Editing an antibody Fv against TnpV

The target, TnpV protein from Lacrimispora (possibly a single domain of it): MMDKEMIQTVLTEEKREYYTDPDSGLRCFDENELTYVEEPESGIFYPNIVMEESEQSLSKWGMMRLNYIKDHKNVLWSELTLTMKLYQHCLDVQEEALEMHQQLLEKRIEPYRHLQSEDYFTYLQTLNNMINQVDEIVANELIYV

The starting antibody Fv: VH: EVQLVESGGGLIQPGGSLRLSCAASGFTISGKFMSWVRQAPGKGLEWVSVIITDEDIEYADSVKGRFTISRDNSKNTLYLQMSSLRAEDTAVYYCARERHYRFHYWGQGTMVTVSS VL: DIQMTQSPFTLSASVGDRVTITCRASQSIGNNLNWYQQKPGKAPKLLIYAASKLQSGVPSRFSGSESGTDFTLTISSLQPEDFATYYCQQQTLFTSTFGQGTKVEIK

In silico complex, binder last:
């Protein structure tokens, strides 16, 4: 009689539909919305992580985070790559950076909103200064860490 | 696993001072909106303070001038320094992380009792 | 200053009942309204955010709705684990405001 673990293993393997990628010639399968590609020498399947331009694309903050950990956080880079979490980590940091930037800017500009009707050019200068300050704060709080 | 653990509560006389700590694990507190929320025995929830950065801090009117929120990013810890304590400050104090304008994560709370 | 008026203060109900709790904001807040559940001796738990969106892991018997400045939390079929106190909460950029709470008790 097969135990629960053996039954689960057999069912998982039978559900995989392997195919050969016509461009690379490498064996692949799809699971959990990811494509896994066989590394020829080991036979181990690794996820082929691609950015989705429609919903999950890295933008300014996500790319800044990616570049920072690549250049300055070798241990973290390796851990995230090996655990297949690099792209999702950068997406998560991007979302937090956008949220922080929006909320912090709104808070910091609030004392100066009266200038919008009283002295529009000073308002614009103040807003631009606050944007630049908040950009730097967000980078130091969430990106360069 | 995200965890917030408060400590430093206790019994204190009116006019006294007490420092609460909130140790965070499973995320880094740098750049996060961290709040204290309190609840007097048998009463509802009352927001106390939020810190976003060391320069971006807000307090409830009931505690302004008496309480100081702070953080130590290197220890991943949030603090609340309470001074000039009053009987009405008696409460369970929760540490909470705000995300998307709501409190996603809460600690278990630490009890502060202000009594003669 | 935004006030959140919650009603009823206490509600007695039986398992299987449909329960409705209301919260009214003193001015327009859009959909910036959250609902929390708190059991005795425990920290609050987020149920509903943005007035109507169900937090991950929360049973589908919970729902939220809005009409103007009136907000409603509904439990379609009350379960034994739902006897608790419920709070609405509004968040500004500067402050946060909770309703007074509604205690749902066993009839």
């Amino acid at each position: 009689m097969m135990d629960k673990e053996m039954i689960q293993t057999v069912l998982t393997e039978e559900k995989r539909e392997y195919y050969t990628d016509p461009d690379s010639g490498l064996r692949c399968f799809d699971e959990n919305e990811l494509t896994y590609v066989e590394e020829p020498e080991s036979g181990i399947f690794y996820p082929n992580i691609v950015m989705e331009e429609s919903e999950q694309s890295l933008s300014k903050w996500g790319m800044m985070r990616l570049n920072y950990i690549k250049d300055h956080k070798n241990v973290l880079w390796s851990e995230l790559t090996l655990t297949m979490k690099l792209y999702q980590h950068c997406l998560d940091v991007q979302e937090e950076a956008l949220e922080m930037h929006q909320q912090l800017l709104e808070k910091r500009i609030e004392p100066y909103r009266h200038l919008q009707s009283e002295d529009y050019f000073t308002y614009l200068q103040t807003l631009n200064n606050m944007i630049n300050q908040v950009d730097e704060i967000v980078a130091n709080e969430l990106i360069y860490v | 696993e995200v965890q917030l653990v408060e400590s430093g509560g206790g019994l204190i006389q009116p006019g006294g001072s007490l420092r609460l700590s909130c140790a965070a694990s499973g995320f880094t507190i740098s750049g996060k909106f961290m709040s204290w929320v309190r609840q007097a025995p048998g009463k509802g929830l009352e927001w106390v303070s939020v810190i976003i950065t060391d320069e971006d801090i807000e307090y409830a009117d009931s505690v302004k001038g008496r309480f100081t929120i702070s953080r130590d990013n290197s220890k991943n810890t949030l603090y609340l320094q309470m001074s000039s304590l009053r009987a009405e400050d008696t409460a369970v104090y929760y540490c909470a992380r705000e995300r998307h304008y709501r409190f996603h994560y809460w600690g278990q709370g630490t009890m502060v009792t202000v009594s003669s | 200053d935004i006030q959140m008026t919650q009603s009823p203060f206490t509600l007695s109900a039986s398992v299987g009942d449909r329960v409705t709790i209301t919260c009214r904001a003193s001015q327009s807040i859009g959909n910036n309204l959250n609902w929390y559940q708190q059991k005795p001796g425990k920290a609050p738990k987020l149920l509903i955010y943005a007035a109507s969106k169900l937090q991950s892991g929360v049973p589908s018997r919970f729902s939220g709705s809005e009409s103007g400045t009136d907000f409603t939390l509904t439990i379609s079929s009350l379960q034994p684990e739902d006897f608790a106190t419920y709070y609405c909460q509004q968040q500004t950029l500067f402050t946060s405001t909770f309703g007074q709470g509604t205690k749902v008790e066993i009839k």

The site is mostly helical. It runs from Glu95 to Glu110 of the target and also takes in Ile137, Glu141, Leu142 and the loop residue Val145. Antibody residues are marked heavy or light and numbered sequentially along each chain; all other residues belong to the target. Nothing here was measured: both structures and outcomes are computed predictions.

The first trial changes heavy Tyr101 to Arg in CDR-H3, where the tyrosine lies against Gln103. Predicted affinity rises, and this design becomes the current lead. Arginine keeps the Gln103 contact and adds a salt bridge to Glu106, probably because its long stem can pack while its charged tip reaches the acid.

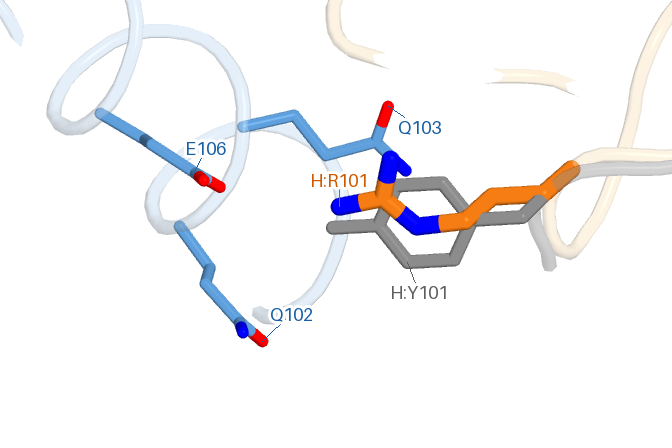
Heavy Tyr101 to Arg near Gln102, Gln103 and Glu106, with the old side chain gray, the new one orange and target residues blue. Throughout, dashed lines are the polar contacts of just the one model drawn; the text goes by what most predictions agree on, which may be fewer bonds.

Next comes heavy Gly31 to Thr in CDR-H1. The glycine hydrogen-bonds to Glu141 through its backbone. The variant is predicted to bind far worse and is dropped. No reliable pose emerges, so the cause is uncertain, but a branched side chain may not fit here.

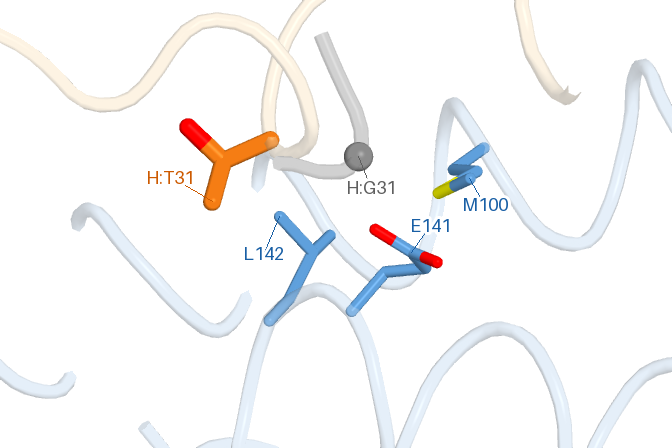
Heavy Gly31 to Thr beside Met100, Glu141 and Leu142.

In CDR-H2, heavy Glu55 forms a salt bridge with Arg108, and the edit is Glu55 to Thr. This is expected to help, and it joins the current lead. Threonine only grazes Arg108, while light Leu93 gains contact with Lys107. The contacts do not clearly explain the benefit, though heavy Asp56 also pairs with Arg108 and may make a second acid unnecessary.

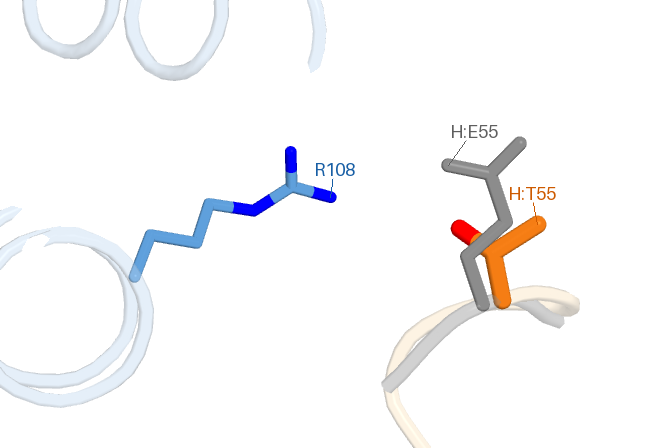
Heavy Glu55 to Thr beside Arg108.

Heavy Gly31 to Asn puts an amide side chain on the residue whose backbone bonds to Glu141. Predicted affinity falls sharply, and glycine stays. Again the complex cannot be modelled with confidence, which suggests that branching next to the backbone is not the whole problem.

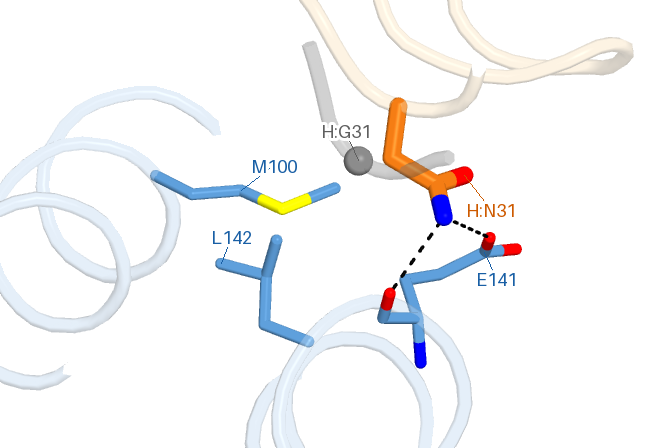
Heavy Gly31 to Asn near Met100, Glu141 and Leu142.

The next trial turns to CDR-L3, with light Phe94 to Tyr. In the current lead, the phenylalanine rests on Gln103, Leu104 and Lys107. The edit is predicted to improve binding and is carried forward. Tyrosine touches the same residues, so the contacts leave the gain unexplained. Its hydroxyl may suit the polar surroundings while the ring preserves the packing.

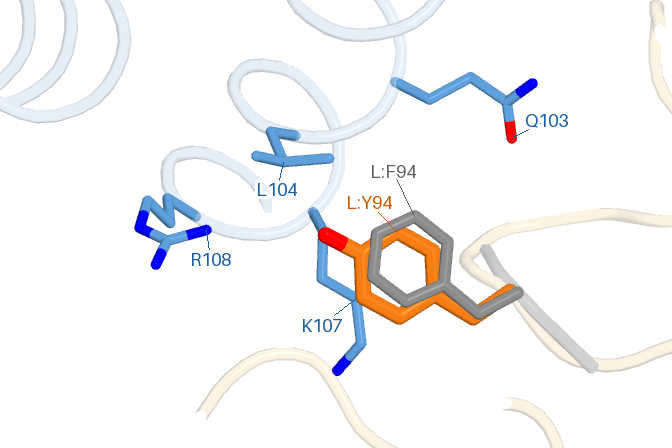
Light Phe94 to Tyr with Gln103, Leu104, Lys107 and Arg108.

Heavy Gly31 to Ser places a small polar side chain beside the backbone bond to Glu141. It is expected to hurt greatly and is not kept. As with threonine and asparagine, no trustworthy pose is found. The loop may need a backbone shape that glycine adopts most easily, or there may be no room for a side chain.

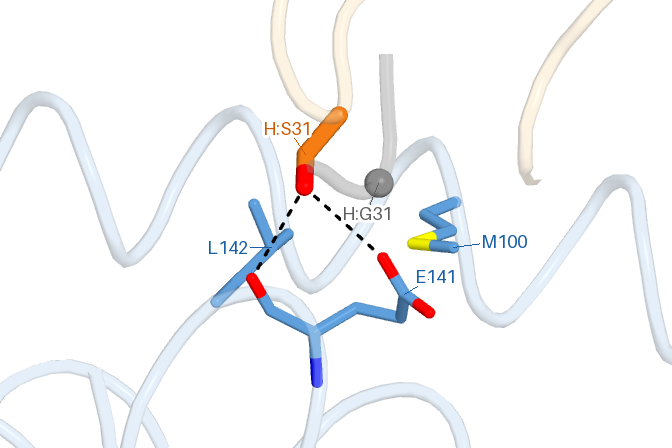
Heavy Gly31 to Ser alongside Met100, Glu141 and Leu142.

Light Leu93, in CDR-L3, packs against Glu106, Lys107 and Glu110. With the edit Leu93 to Gln, the design is predicted to bind much worse, so leucine remains. Glutamine makes no stable contact with the target. Although the heavy chain gains contacts, light Gln91 loses its hydrogen bond to Gln103 and light Tyr94 leaves Leu104. Charged residues have nonpolar stems, and leucine probably covers these better than an amide can.

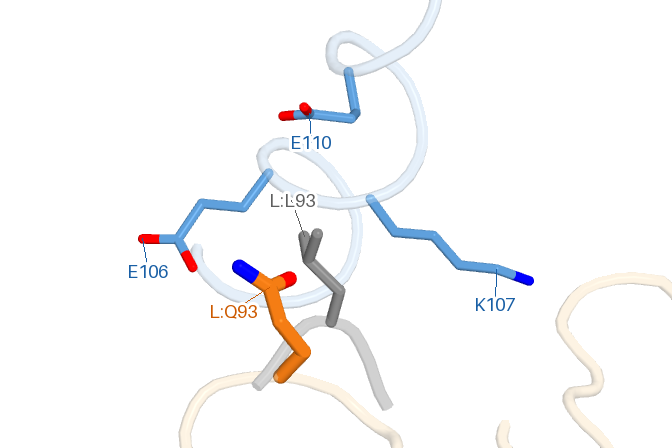
Light Leu93 to Gln facing Glu106, Lys107 and Glu110.

Heavy Arg97 to Ala shortens a CDR-H3 residue that forms a salt bridge with Glu96. Predicted affinity falls steeply, and the edit is discarded. Alanine has no lasting contact with the target, and heavy Lys32 also stops packing on Glu96. Heavy His100 exchanges a hydrogen bond to Glu95 for a backbone bond to Glu99. The arginine appears to anchor this acidic end of the site.

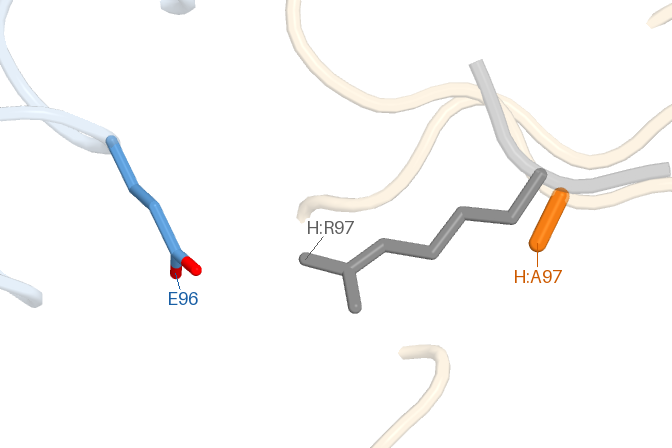
Heavy Arg97 to Ala opposite Glu96.

Back in CDR-H2, the edit is heavy Asp56 to Thr. The aspartate sits against Leu104 and pairs with Arg108. The change is predicted to impair binding severely, and the current lead stands. Threonine loses the salt bridge and only brushes Leu104, while heavy Glu58 stops packing on Lys107. With position 55 already neutral, Arg108 is probably left without an acidic partner.

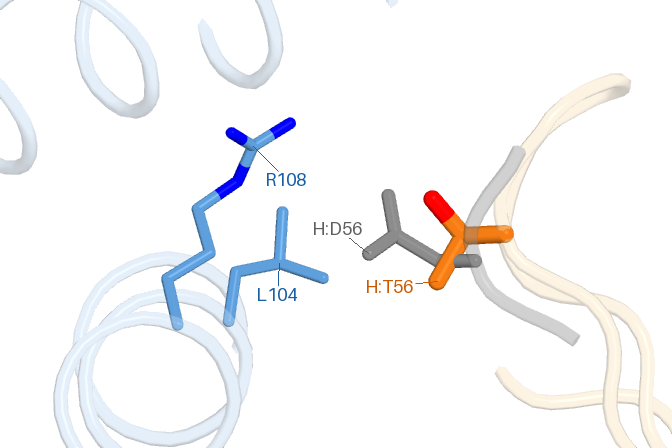
Heavy Asp56 to Thr near Leu104 and Arg108.

Heavy Arg101 to Phe replaces the residue that packs on Gln103 and bridges to Glu106. This is expected to hurt considerably, and arginine is retained. The ring lies against Glu106 and Lys107 but cannot form a salt bridge. Heavy Phe33 and heavy Glu98 gain contacts, while packing on Glu96, Met100 and Leu104 by other heavy residues is lost. The rearrangement apparently cannot make up for the missing charge.

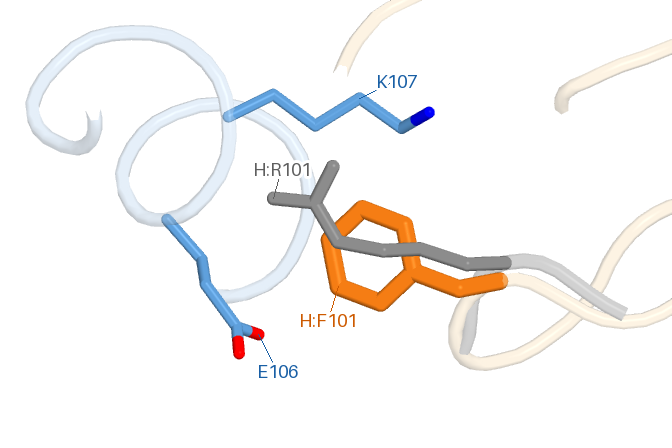
Heavy Arg101 to Phe by Glu106 and Lys107, with the old binder laid onto the new pose.

Heavy Arg101 to Leu puts an aliphatic side chain at the same contact with Gln103 and Glu106. The variant is predicted to bind far worse and is set aside. Its pose is too uncertain to interpret, but the outcome is consistent with Glu106 favoring a positive partner.

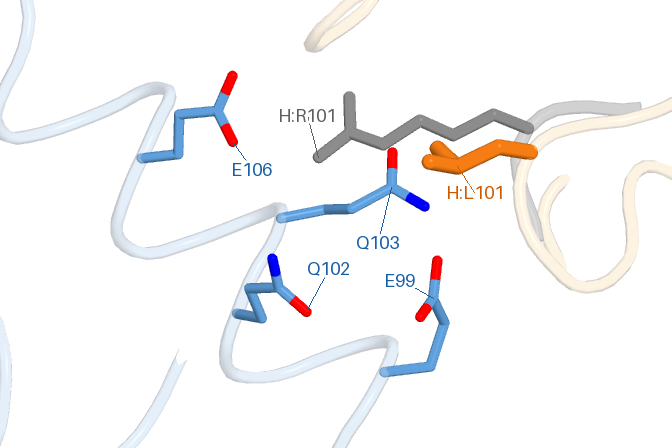
Heavy Arg101 to Leu near Glu99, Gln102, Gln103 and Glu106, with the variant laid onto the earlier design's pose.

Heavy Asp56 to Ile makes the residue touching Leu104 and Arg108 hydrophobic. Predicted affinity drops a long way, so aspartate stays. Isoleucine packs on Leu104 and Ile137, but the salt bridge disappears and the pose shifts, costing contacts with Met100, Gln103 and Lys107. Together with the threonine result, this suggests that charge matters more here than extra nonpolar contact.

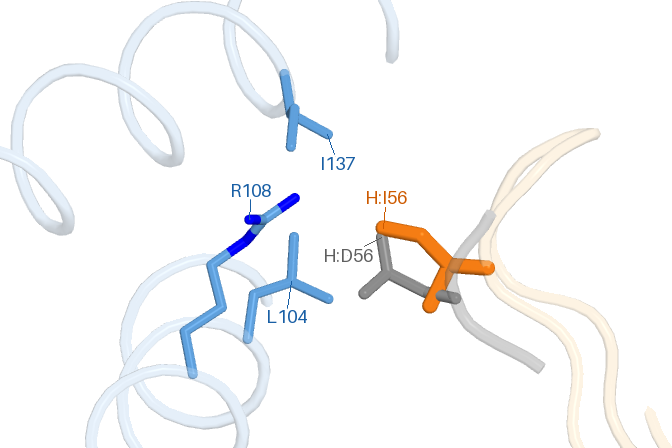
Heavy Asp56 to Ile among Leu104, Arg108 and Ile137.

Light Tyr94 to Arg exchanges the ring resting on Gln103, Leu104 and Lys107 for a positive side chain. It is predicted to impair binding strongly and is not adopted. The arginine ends up close to Lys107, and heavy Arg101 no longer packs on Gln103. Repulsion between like charges and the loss of the ring probably both contribute.

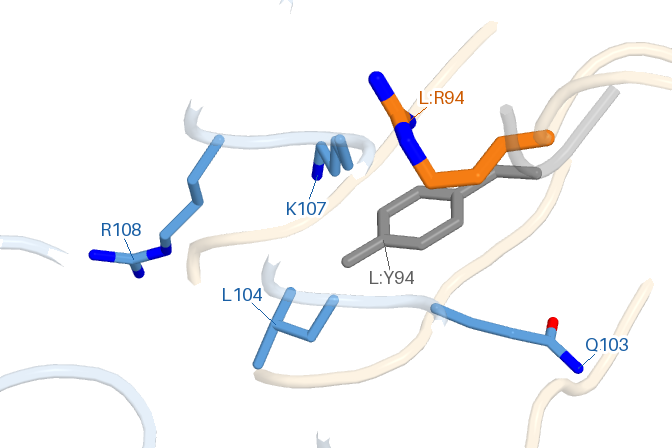
Light Tyr94 to Arg with Gln103, Leu104, Lys107 and Arg108.

Heavy Arg101 to Tyr restores the starting residue at the contact with Gln103 and Glu106, now alongside heavy Thr55 and light Tyr94. Predicted affinity falls markedly, and the current lead is unchanged. Tyrosine packs on Gln103 and hydrogen-bonds to Glu106, but packing on Glu95 and Met100 is lost elsewhere. A neutral hydrogen bond seems a poor substitute for the salt bridge.

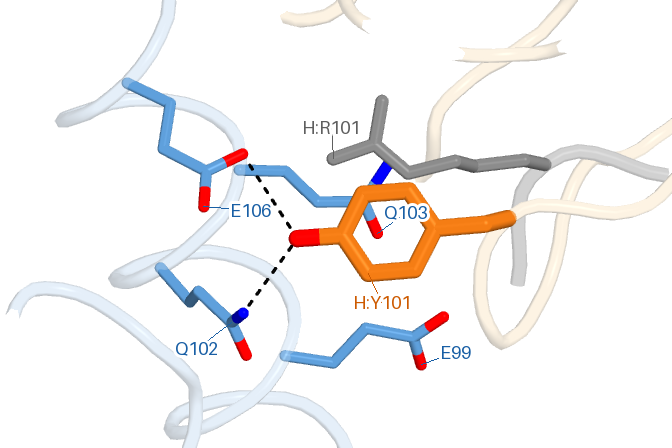
Heavy Arg101 to Tyr near Glu99, Gln102, Gln103 and Glu106.

The best design combines heavy Tyr101 to Arg, heavy Glu55 to Thr and light Phe94 to Tyr. Its interface is modelled with confidence, and it is predicted to bind far better than the starting antibody.

Its sequence: VH: EVQLVESGGGLIQPGGSLRLSCAASGFTISGKFMSWVRQAPGKGLEWVSVIITDTDIEYADSVKGRFTISRDNSKNTLYLQMSSLRAEDTAVYYCARERHRRFHYWGQGTMVTVSS VL: DIQMTQSPFTLSASVGDRVTITCRASQSIGNNLNWYQQKPGKAPKLLIYAASKLQSGVPSRFSGSESGTDFTLTISSLQPEDFATYYCQQQTLYTSTFGQGTKVEIK

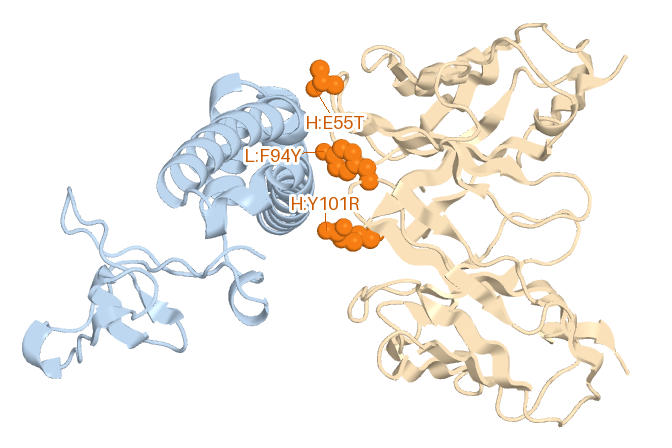
The final complex, with the target pale blue, the binder pale orange and side chains that differ from the start as orange spheres.

Against this target, the predictions favor matching charges along the helix: arginine at heavy 97 for Glu96, arginine at heavy 101 for Glu106, and aspartate at heavy 56 for Arg108. Neighboring heavy 55 does better as threonine than as glutamate. They also favor leucine at light 93 across Glu106, Lys107 and Glu110, tyrosine at light 94 over Gln103, Leu104 and Lys107, and glycine at heavy 31 beside Glu141. The changes they weigh against are adding a side chain at heavy 31, neutralizing heavy 56, 97 or 101, putting a polar amide at light 93, and placing a positive charge at light 94 next to Lys107.